Interviewer: What is the target?

Designer: It is FabZ from Clostridia, a 3-hydroxyacyl-ACP dehydratase of fatty acid synthesis. The binder, an antibody Fv, sits on a site made mostly of strands and rich in charged side chains.

Interviewer: Here is the target sequence: MLYDREAIKQVLPHREPFLLIDTIEAIQDKTIIGTKQVTGDEFWVPGHFPQEPVMPGVLICETIAQIGAFYVLSRPEYKGKIAYFGRMDKVRFKNKVVPGDLLRLEVTIGKMRGPVGFGEGKAYVGDKLCCSLEMTFAIGDADAGAKE

And the starting antibody: VH: EVQLQQSGPELVQPGASVKISCKTSGYSFFIFNIHWVKQSHGKSLEWIGGIDPARDETSYKQSFKDKATLTVDKSSSTAYMELNSLTSEDSAVYYCATSRLVYWGQGTLVTVSA VL: DILLTQSPAILSVSPGERVSFSCRASQSVGEELHWFQQRINGSPRLLIEYADILESGIPSRFSGSGSGTDFTLTINSVESEDIADYYCQQSYSDTITFGSGTKLEIK

Predicted starting complex, target first:
């Protein structure tokens, strides 16, 4: 484990209940690996779905994105910045994620063109692929409109 | 960096046992399952079994249930495979690999001499 | 156990050619079919997971297709570093199995 939740908060602006990632485990070349322990206490569990709790696909995507954002925003030149989604492409869901699962997020950041970047993200439980996607993101100031 | 480092080559006599180690580093030990794979010279890959270190759960290919024993030592982030009652048919390279068989050890050559 | 049959056993091609590797499963594995490369004296290397998802860091000349029982790995323009053995692997059942392999040679 490289970073816990407290260390992650020093890089990411996300906070409870929307800080979804728990750990950063490894950073190797342009790939970052992190985890989320999915619990019975997640905010979505009562409603999605009461008879069969399953992690919403869009929240799996957000969890992947937070891992990618950590990789990018941990760089000194981006301190204090925010990463904004531009788009997500080729989003596929293969296996369900349920309370009790340890979700492993693996994100590879590709080319950067100025403040715009590209990445690939995948979420796993053990050997099972749960989600794969491609993403485009932009880096900007937290209050960009306010300082024009 | 995610790394799996296996113990060195073994030359053993028929009927003996051998215990191969797979030391992991660069990640928290519990986030990946560890699989073991056999490859005899000039032959395909054969899955032996896997272990989930978070749950201490093992699975084995039926043909290896009486041959192989998979264990972990969480304190040293090391997985082990013990092969018992060795015969010449057990001579092979043995690999450990993480979940999805993505990160692999370098292989351990086991030679069972007559 | 699910038997994976790879054909042909040997492919011999010139650099720049397109090649395809076949893997047939004895029963449906859905999309849970994965492809590996193994160079001489090397450990296996994951190329493709879930039939058509390229592993990070793998060149785009590699692609995969298929579902159920019939699967194909394709190299659209073979390079000399692609000389290796290629294996399919299924994860549909609790017992993981590999195919017999296809050796890629350069003429």
């Amino acid at each position: 484990m490289l970073y816990d939740r407290e260390a992650i908060k020093q890089v990411l602006p996300h906070r409870e209940p929307f800080l979804l990632i728990d750990t950063i485990e490894a950073i190797q070349d342009k790939t970052i690996i992190g985890t989320k322990q999915v619990t019975g206490d997640e905010f979505w569990v009562p409603g999605h779905f009461p008879q069969e709790p399953v992690m919403p696909g869009v929240l799996i995507c957000e969890t992947i994105a937070q891992i990618g954002a950590f990789y990018v925003l941990s760089r000194p030149e981006y301190k204090g910045k925010i990463a904004y989604f531009g788009r997500m492409d080729k989003v596929r869901f293969k296996n369900k994620v349920v309370p009790g699962d340890l979700l492993r997020l693996e994100v590879t950041i590709g080319k950067m063109r100025g403040p715009v970047g590209f990445g690939e993200g995948k979420a796993y439980v053990g050997d099972k692929l749960c989600c794969s996607l491609e993403m485009t993101f932009a880096i900007g100031d937290a209050d960009a409109g306010a300082k024009e | 960096e995610v790394q799996l480092q296996q113990s060195g080559p073994e030359l053993v006599q028929p009927g003996a046992s051998v215990k191969i180690s797979c030391k992991t580093s660069g990640y928290s030990f519990f986030i990946f399952n560890i699989h073991w794979v056999k490859q005899s010279h000039g032959k395909s890959l054969e899955w032996i079994g896997g272990i989930d270190p978070a749950r201490d759960e093992t699975s084995y290919k039926q043909s290896f249930k009486d041959k192989a024993t998979l264990t972990v030592d969480k304190s040293s982030s090391t997985a082990y495979m013990e092969l018992n009652s060795l015969t010449s048919e057990d001579s092979a390279v043995y690999y450990c690999a993480t979940s999805r068989l993505v990160y692999w050890g370098q292989g351990t050559l086991v030679t069972v001499s007559a | 156990d699910i038997l994976l049959t790879q054909s042909p056993a040997i492919l011999s091609v010139s650099p720049g050619e397109r090649v395809s590797f076949s893997c047939r499963a004895s029963q449906s594995v859905g999309e849970e079919l994965h492809w590996f490369q193994q160079r001489i004296n090397g450990s296996p290397r994951l190329l493709i997971e879930y039939a058509d998802i390229l592993e990070s860091g793998i060149p785009s000349r590699f692609s995969g297709s298929g579902s159920g029982t019939d699967f194909t790995l394709t190299i659209n323009s073979v390079e000399s570093e692609d000389i290796a053995d290629y294996y399919c692997q299924q994860s549909y059942s609790d017992t993981i199995t590999f195919g017999s392999g296809t050796k890629l040679e350069i003429k």

How do they meet, numbering each chain sequentially?

Designer: Every structure and outcome here is a computational prediction, not an assay result. VH lies against target E25, L102, R104 and D127, while VL places acidic side chains beside target R92, K94 and K122. Each mutant is built on the best design so far, the template, and compared with it.

Interviewer: What about S to G at VH position 99, with E to D at VL 31 and E to I at VL 55?

Designer: VH S99, in CDR-H3, grazes target R104, G126 and D127. VL E31 and E55 form salt bridges with target K94 and K122, respectively. This mutant is predicted to be strongly deleterious. No reliable pose emerges, and the replacements' effects cannot be separated.

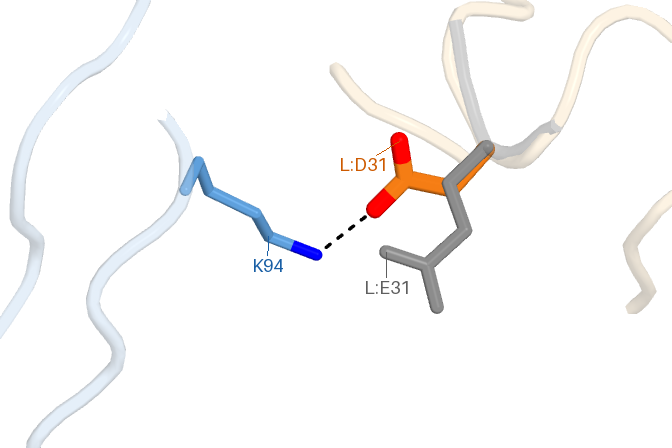
VL E to D at position 31 near target K94, with the old side chain gray, the new one orange and the target blue. Dashes in these pictures mark polar contacts in a single prediction; the text follows the consensus of the predictions, so the two can differ.

Interviewer: And S to M at VH position 99 alone, where serine only brushes the target?

Designer: That is also predicted to be strongly deleterious, leaving the antibody's placement uncertain. Methionine may need more room than this spot beside target D127 offers.

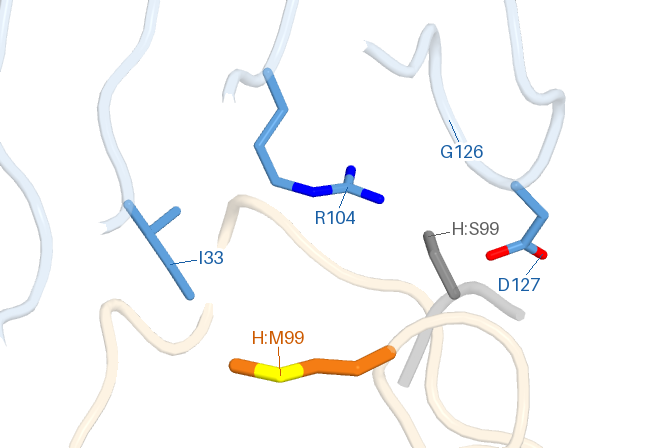
VH S to M at position 99, with target I33, R104, G126 and D127.

Interviewer: What does R to Q at VH position 100 do?

Designer: The arginine forms a salt bridge with target E106, and packs against and hydrogen-bonds to target Y124 and D127. Replacing it is predicted to be deleterious. Glutamine keeps the packing and bonds to the D127 backbone, while VH S99 gains a bond to D127. The salt bridge and Y124 bond disappear, probably outweighing any relief from repulsion by nearby target R104.

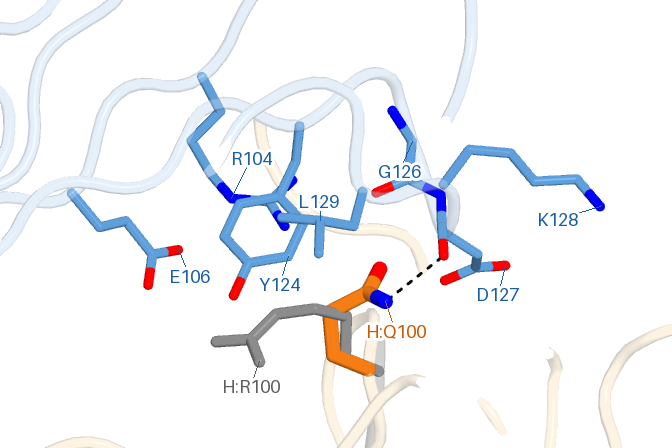
VH R to Q at position 100, with target R104, E106, Y124 and D127.

Interviewer: Suppose VH takes S to Q at position 28, I to V at 31 and N to Y at 33?

Designer: All lie in CDR-H1. VH S28 hydrogen-bonds to target E25 and the M1 backbone, VH I31 rests against target E25 and R104, and VH N33 bonds to target D127. The prediction is strongly deleterious, with no dependable pose. Tyrosine might crowd D127, though any of the replacements could be responsible.

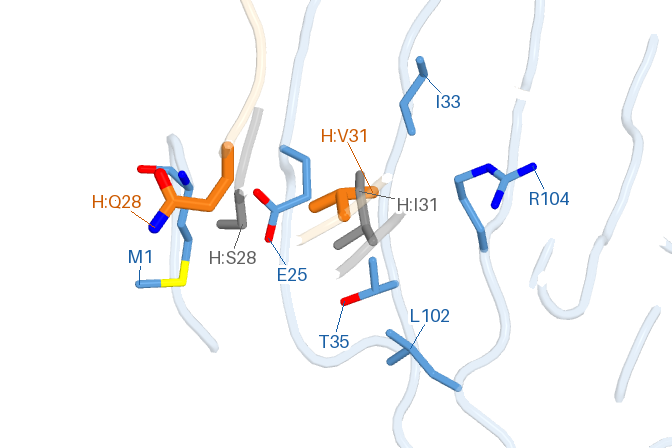
VH S to Q at position 28 and I to V at 31, with target M1, E25 and R104.

Interviewer: How about I to Y at VH position 31, S to H at VH 99 and E to Y at VL 49?

Designer: The VH residues both adjoin target R104. VL E49, in the framework, pairs with target K122 and both bonds to and packs against target Y124. Together the replacements are predicted to be strongly deleterious. No convincing complex forms, perhaps because every side chain grows and a charge pair is removed.

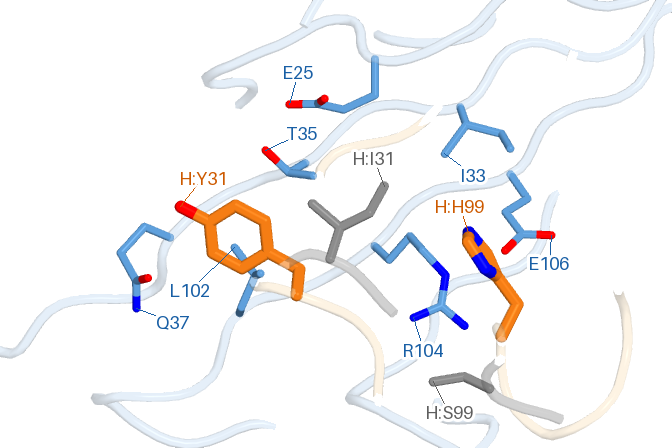
VH I to Y at position 31 and S to H at 99, overlaid on the template's pose, with target E25, L102 and R104.

Interviewer: What if VH has S to P at position 28, F to Y at 30 and S to I at 99?

Designer: VH S28 bonds to target M1 and E25, VH F30 leans on target L102, and VH S99 makes only glancing contact. The combination is predicted to be deleterious. Proline settles against target E25 and A26 without serine's hydrogen bonds, and neither tyrosine nor isoleucine finds a lasting contact. VH E1 and V2 let go of target Q28, which bonds to VH G26 instead, and VH R100 loses its backbone bond to target D127. These scattered losses may add up.

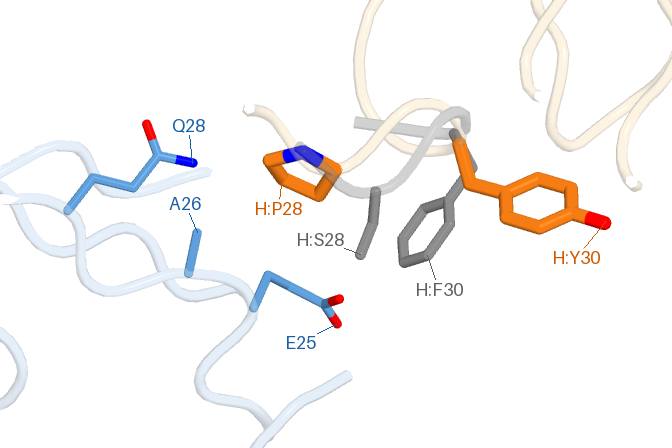
VH S to P at position 28 and F to Y at 30, with the template overlaid on the new pose beside target E25, A26 and Q28.

Interviewer: And just E to G at VL position 49, the glutamate touching target K122 and Y124?

Designer: Glycine there is predicted to be strongly deleterious. The pose becomes unreliable, suggesting that the glutamate's salt bridge and hydrogen bond help anchor VL.

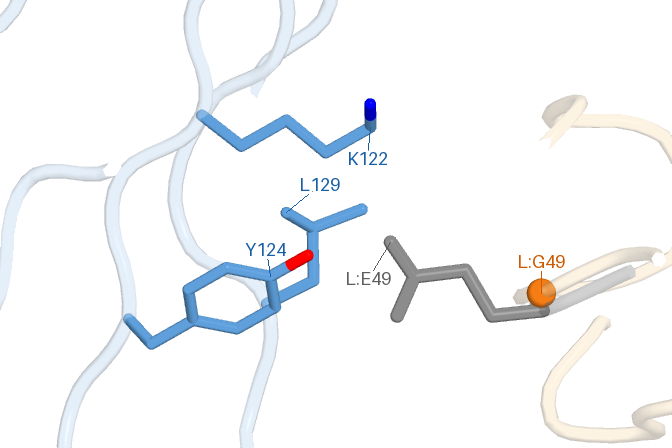
VL E to G at position 49, with target K122, Y124 and L129.

Interviewer: What comes of S to K at VH position 28, S to Q at VH 99 and L to T at VL 54?

Designer: The serines sit by target E25 and D127, respectively, and the backbone of VL L54, in CDR-L2, bonds to target K122. This mutant is predicted to be severely deleterious, with no settled pose. Lysine might seem suited to acidic E25, but its own effect cannot be read here.

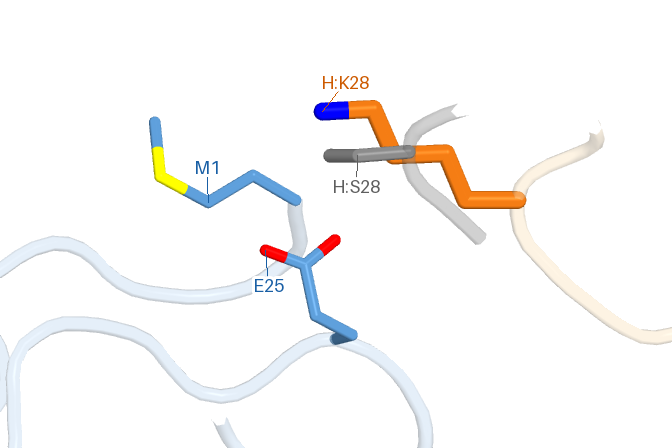
VH S to K at position 28, with target M1 and E25.

Interviewer: And S to L at VH position 28, S to Q at VH 99 and S to N at VL 56?

Designer: Besides those same VH serines, this replaces a CDR-L2 serine that hydrogen-bonds to target T108. Again a strongly deleterious effect is predicted, and the placement is unclear. Glutamine at VH 99, shared with the previous mutant, is a plausible but unproven cause.

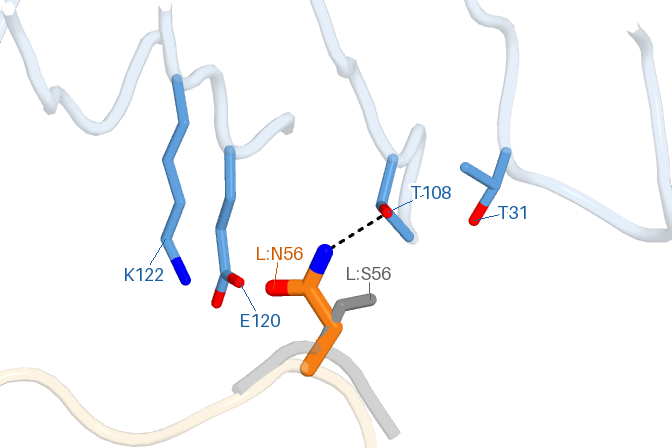
VL S to N at position 56, with target T31, T108, E120 and K122.

Interviewer: Consider VH S to N at position 28, I to M at 31 and R to K at 100, plus Y to L at VL 50.

Designer: VH S28 and I31 meet target E25, and VH R100 pairs with target E106. VL Y50, in CDR-L2, lies against target L129 and bonds to its backbone. The set is predicted to be strongly deleterious and yields no trustworthy pose. Lysine keeps the charge but has fewer hydrogen-bond donors, and leucine lacks tyrosine's hydroxyl, so several losses could contribute.

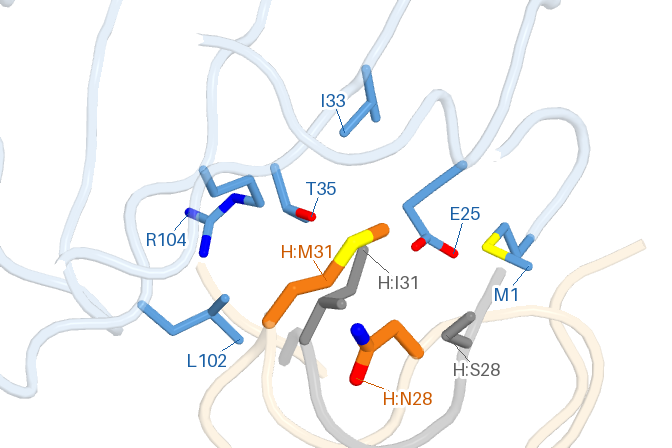
VH S to N at position 28 and I to M at 31, with target M1, E25, L102 and R104.

Interviewer: What about A to F at VH position 54?

Designer: This CDR-H2 alanine has no consistent contact with the target. The replacement is predicted to be beneficial, and the mutant becomes the template, displacing the starting design. Phenylalanine reaches target Q37 and L102, and neighbouring VH R55 gains a salt bridge with target D101. The ring probably covers nonpolar surface that alanine cannot reach, steadying the loop.

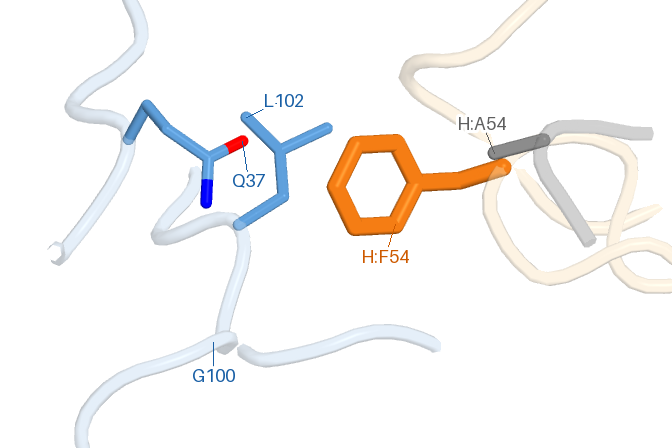
VH A to F at position 54, with target Q37, G100 and L102.

Interviewer: And Y to P at VL position 50, where tyrosine holds target L129?

Designer: Proline is predicted to be strongly deleterious, so the template stays. The packing and hydrogen bond to L129 vanish, and VL E49 stops packing against target Y124. New links from VH S99 to target D127 and from VL E31 to target R92 apparently cannot compensate.

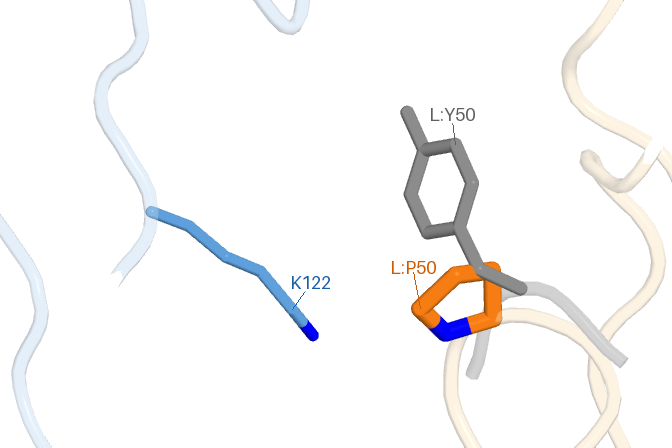
VL Y to P at position 50, with the template overlaid on the new pose beside target K122.

Interviewer: How does S to K at VH position 99 fare?

Designer: In this template the serine rests against target D127. Lysine is predicted to be strongly deleterious, with no credible pose. Its charge complements the aspartate, but its length probably does not fit.

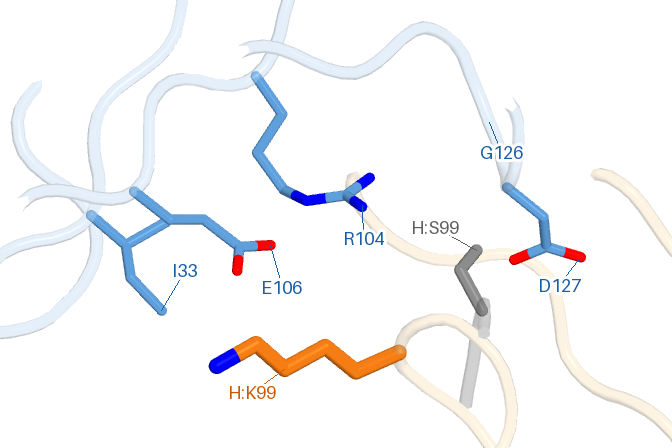
VH S to K at position 99, with target R104, E106, G126 and D127.

Interviewer: What about F to N at VH position 30, with E to D at VL 32 and I to L at VL 53?

Designer: VH F30 now only skims target L102, VL E32 in CDR-L1 has no stable contact, and VL I53 in CDR-L2 presses against target R92. This mutant is predicted to be beneficial, and all three replacements enter the template. Asparagine still skims L102, aspartate forms a salt bridge with target K94, and leucine lightly meets target R92, K122, L129 and S132. VL Y50 gains a bond to the backbone of target D127, and VL S56 one to target T31. The new charge pair may help, though its contribution is not isolated.

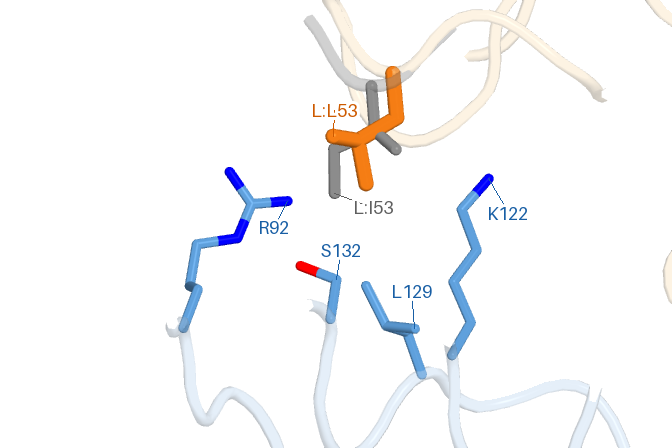
VL I to L at position 53, with target R92, K122, L129 and S132.

Interviewer: And P to I at VH position 53, with VL E to D at 31, E to I at 55 and D to E at 94?

Designer: VL E31 now pairs with target R92, and VL E55 only grazes target K122. Neither VH P53 in CDR-H2 nor VL D94 in CDR-L3 holds a contact. A beneficial effect is predicted, and all four are kept. VL D31 bridges both target R92 and K94, perhaps because the shorter acid sits better between them, while the other positions gain no contacts. The replacements at VL 31 and 55 also appear in the first mutant, which casts suspicion on its glycine at VH 99, although the templates differ.

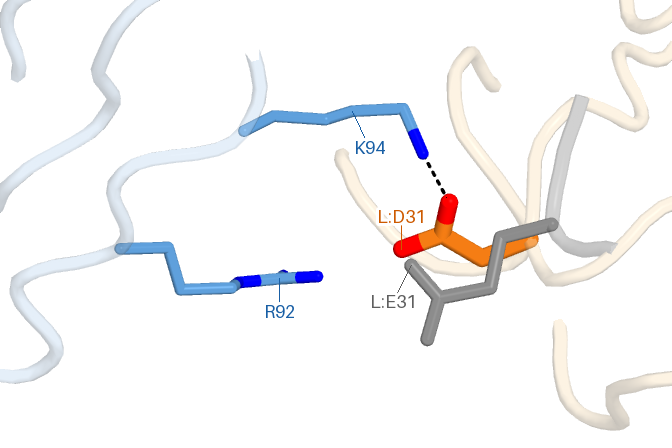
VL E to D at position 31, with target R92 and K94.

Interviewer: Which design is best overall?

Designer: This last mutant, which has a confidently modelled interface and is predicted to be far better than the start. It carries VH N30, I53 and F54, and VL D31, D32, L53, I55 and E94.

Its sequence is: VH: EVQLQQSGPELVQPGASVKISCKTSGYSFNIFNIHWVKQSHGKSLEWIGGIDIFRDETSYKQSFKDKATLTVDKSSSTAYMELNSLTSEDSAVYYCATSRLVYWGQGTLVTVSA VL: DILLTQSPAILSVSPGERVSFSCRASQSVGDDLHWFQQRINGSPRLLIEYADLLISGIPSRFSGSGSGTDFTLTINSVESEDIADYYCQQSYSETITFGSGTKLEIK

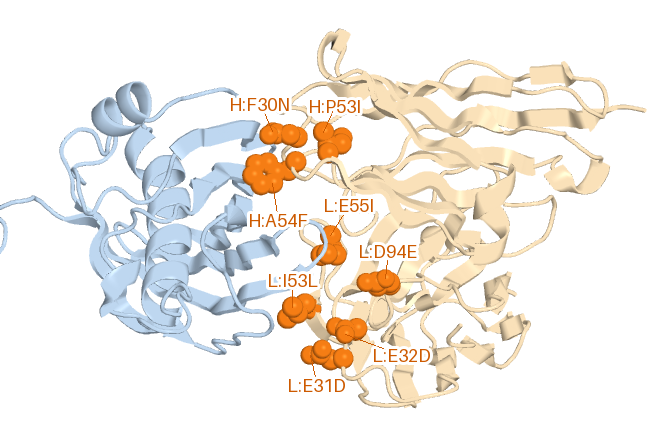
The final complex, with the target pale blue, the antibody pale orange and side chains that differ from the start as orange spheres.

Interviewer: So what does this target want from a binder?

Designer: The predictions favor a snug polar core around target D127: hydrogen bonds from VH N33 and H35, a small serine at VH 99, and arginine at VH 100 reaching target E106 and Y124. They favor glutamate at VL 49 for target K122 and Y124, and tyrosine at VL 50 for target L129. VH S28 and I31 supply a hydroxyl for target E25 and packing against target R104, though neither is replaced alone.

At the edges, they favor an aromatic ring at VH 54 against target L102 and, less certainly, short acids at VL 31 and 32 facing target R92 and K94. They disfavor enlarging VH 99, removing the charge at VH 100 or VL 49, and giving up the tyrosine at VL 50.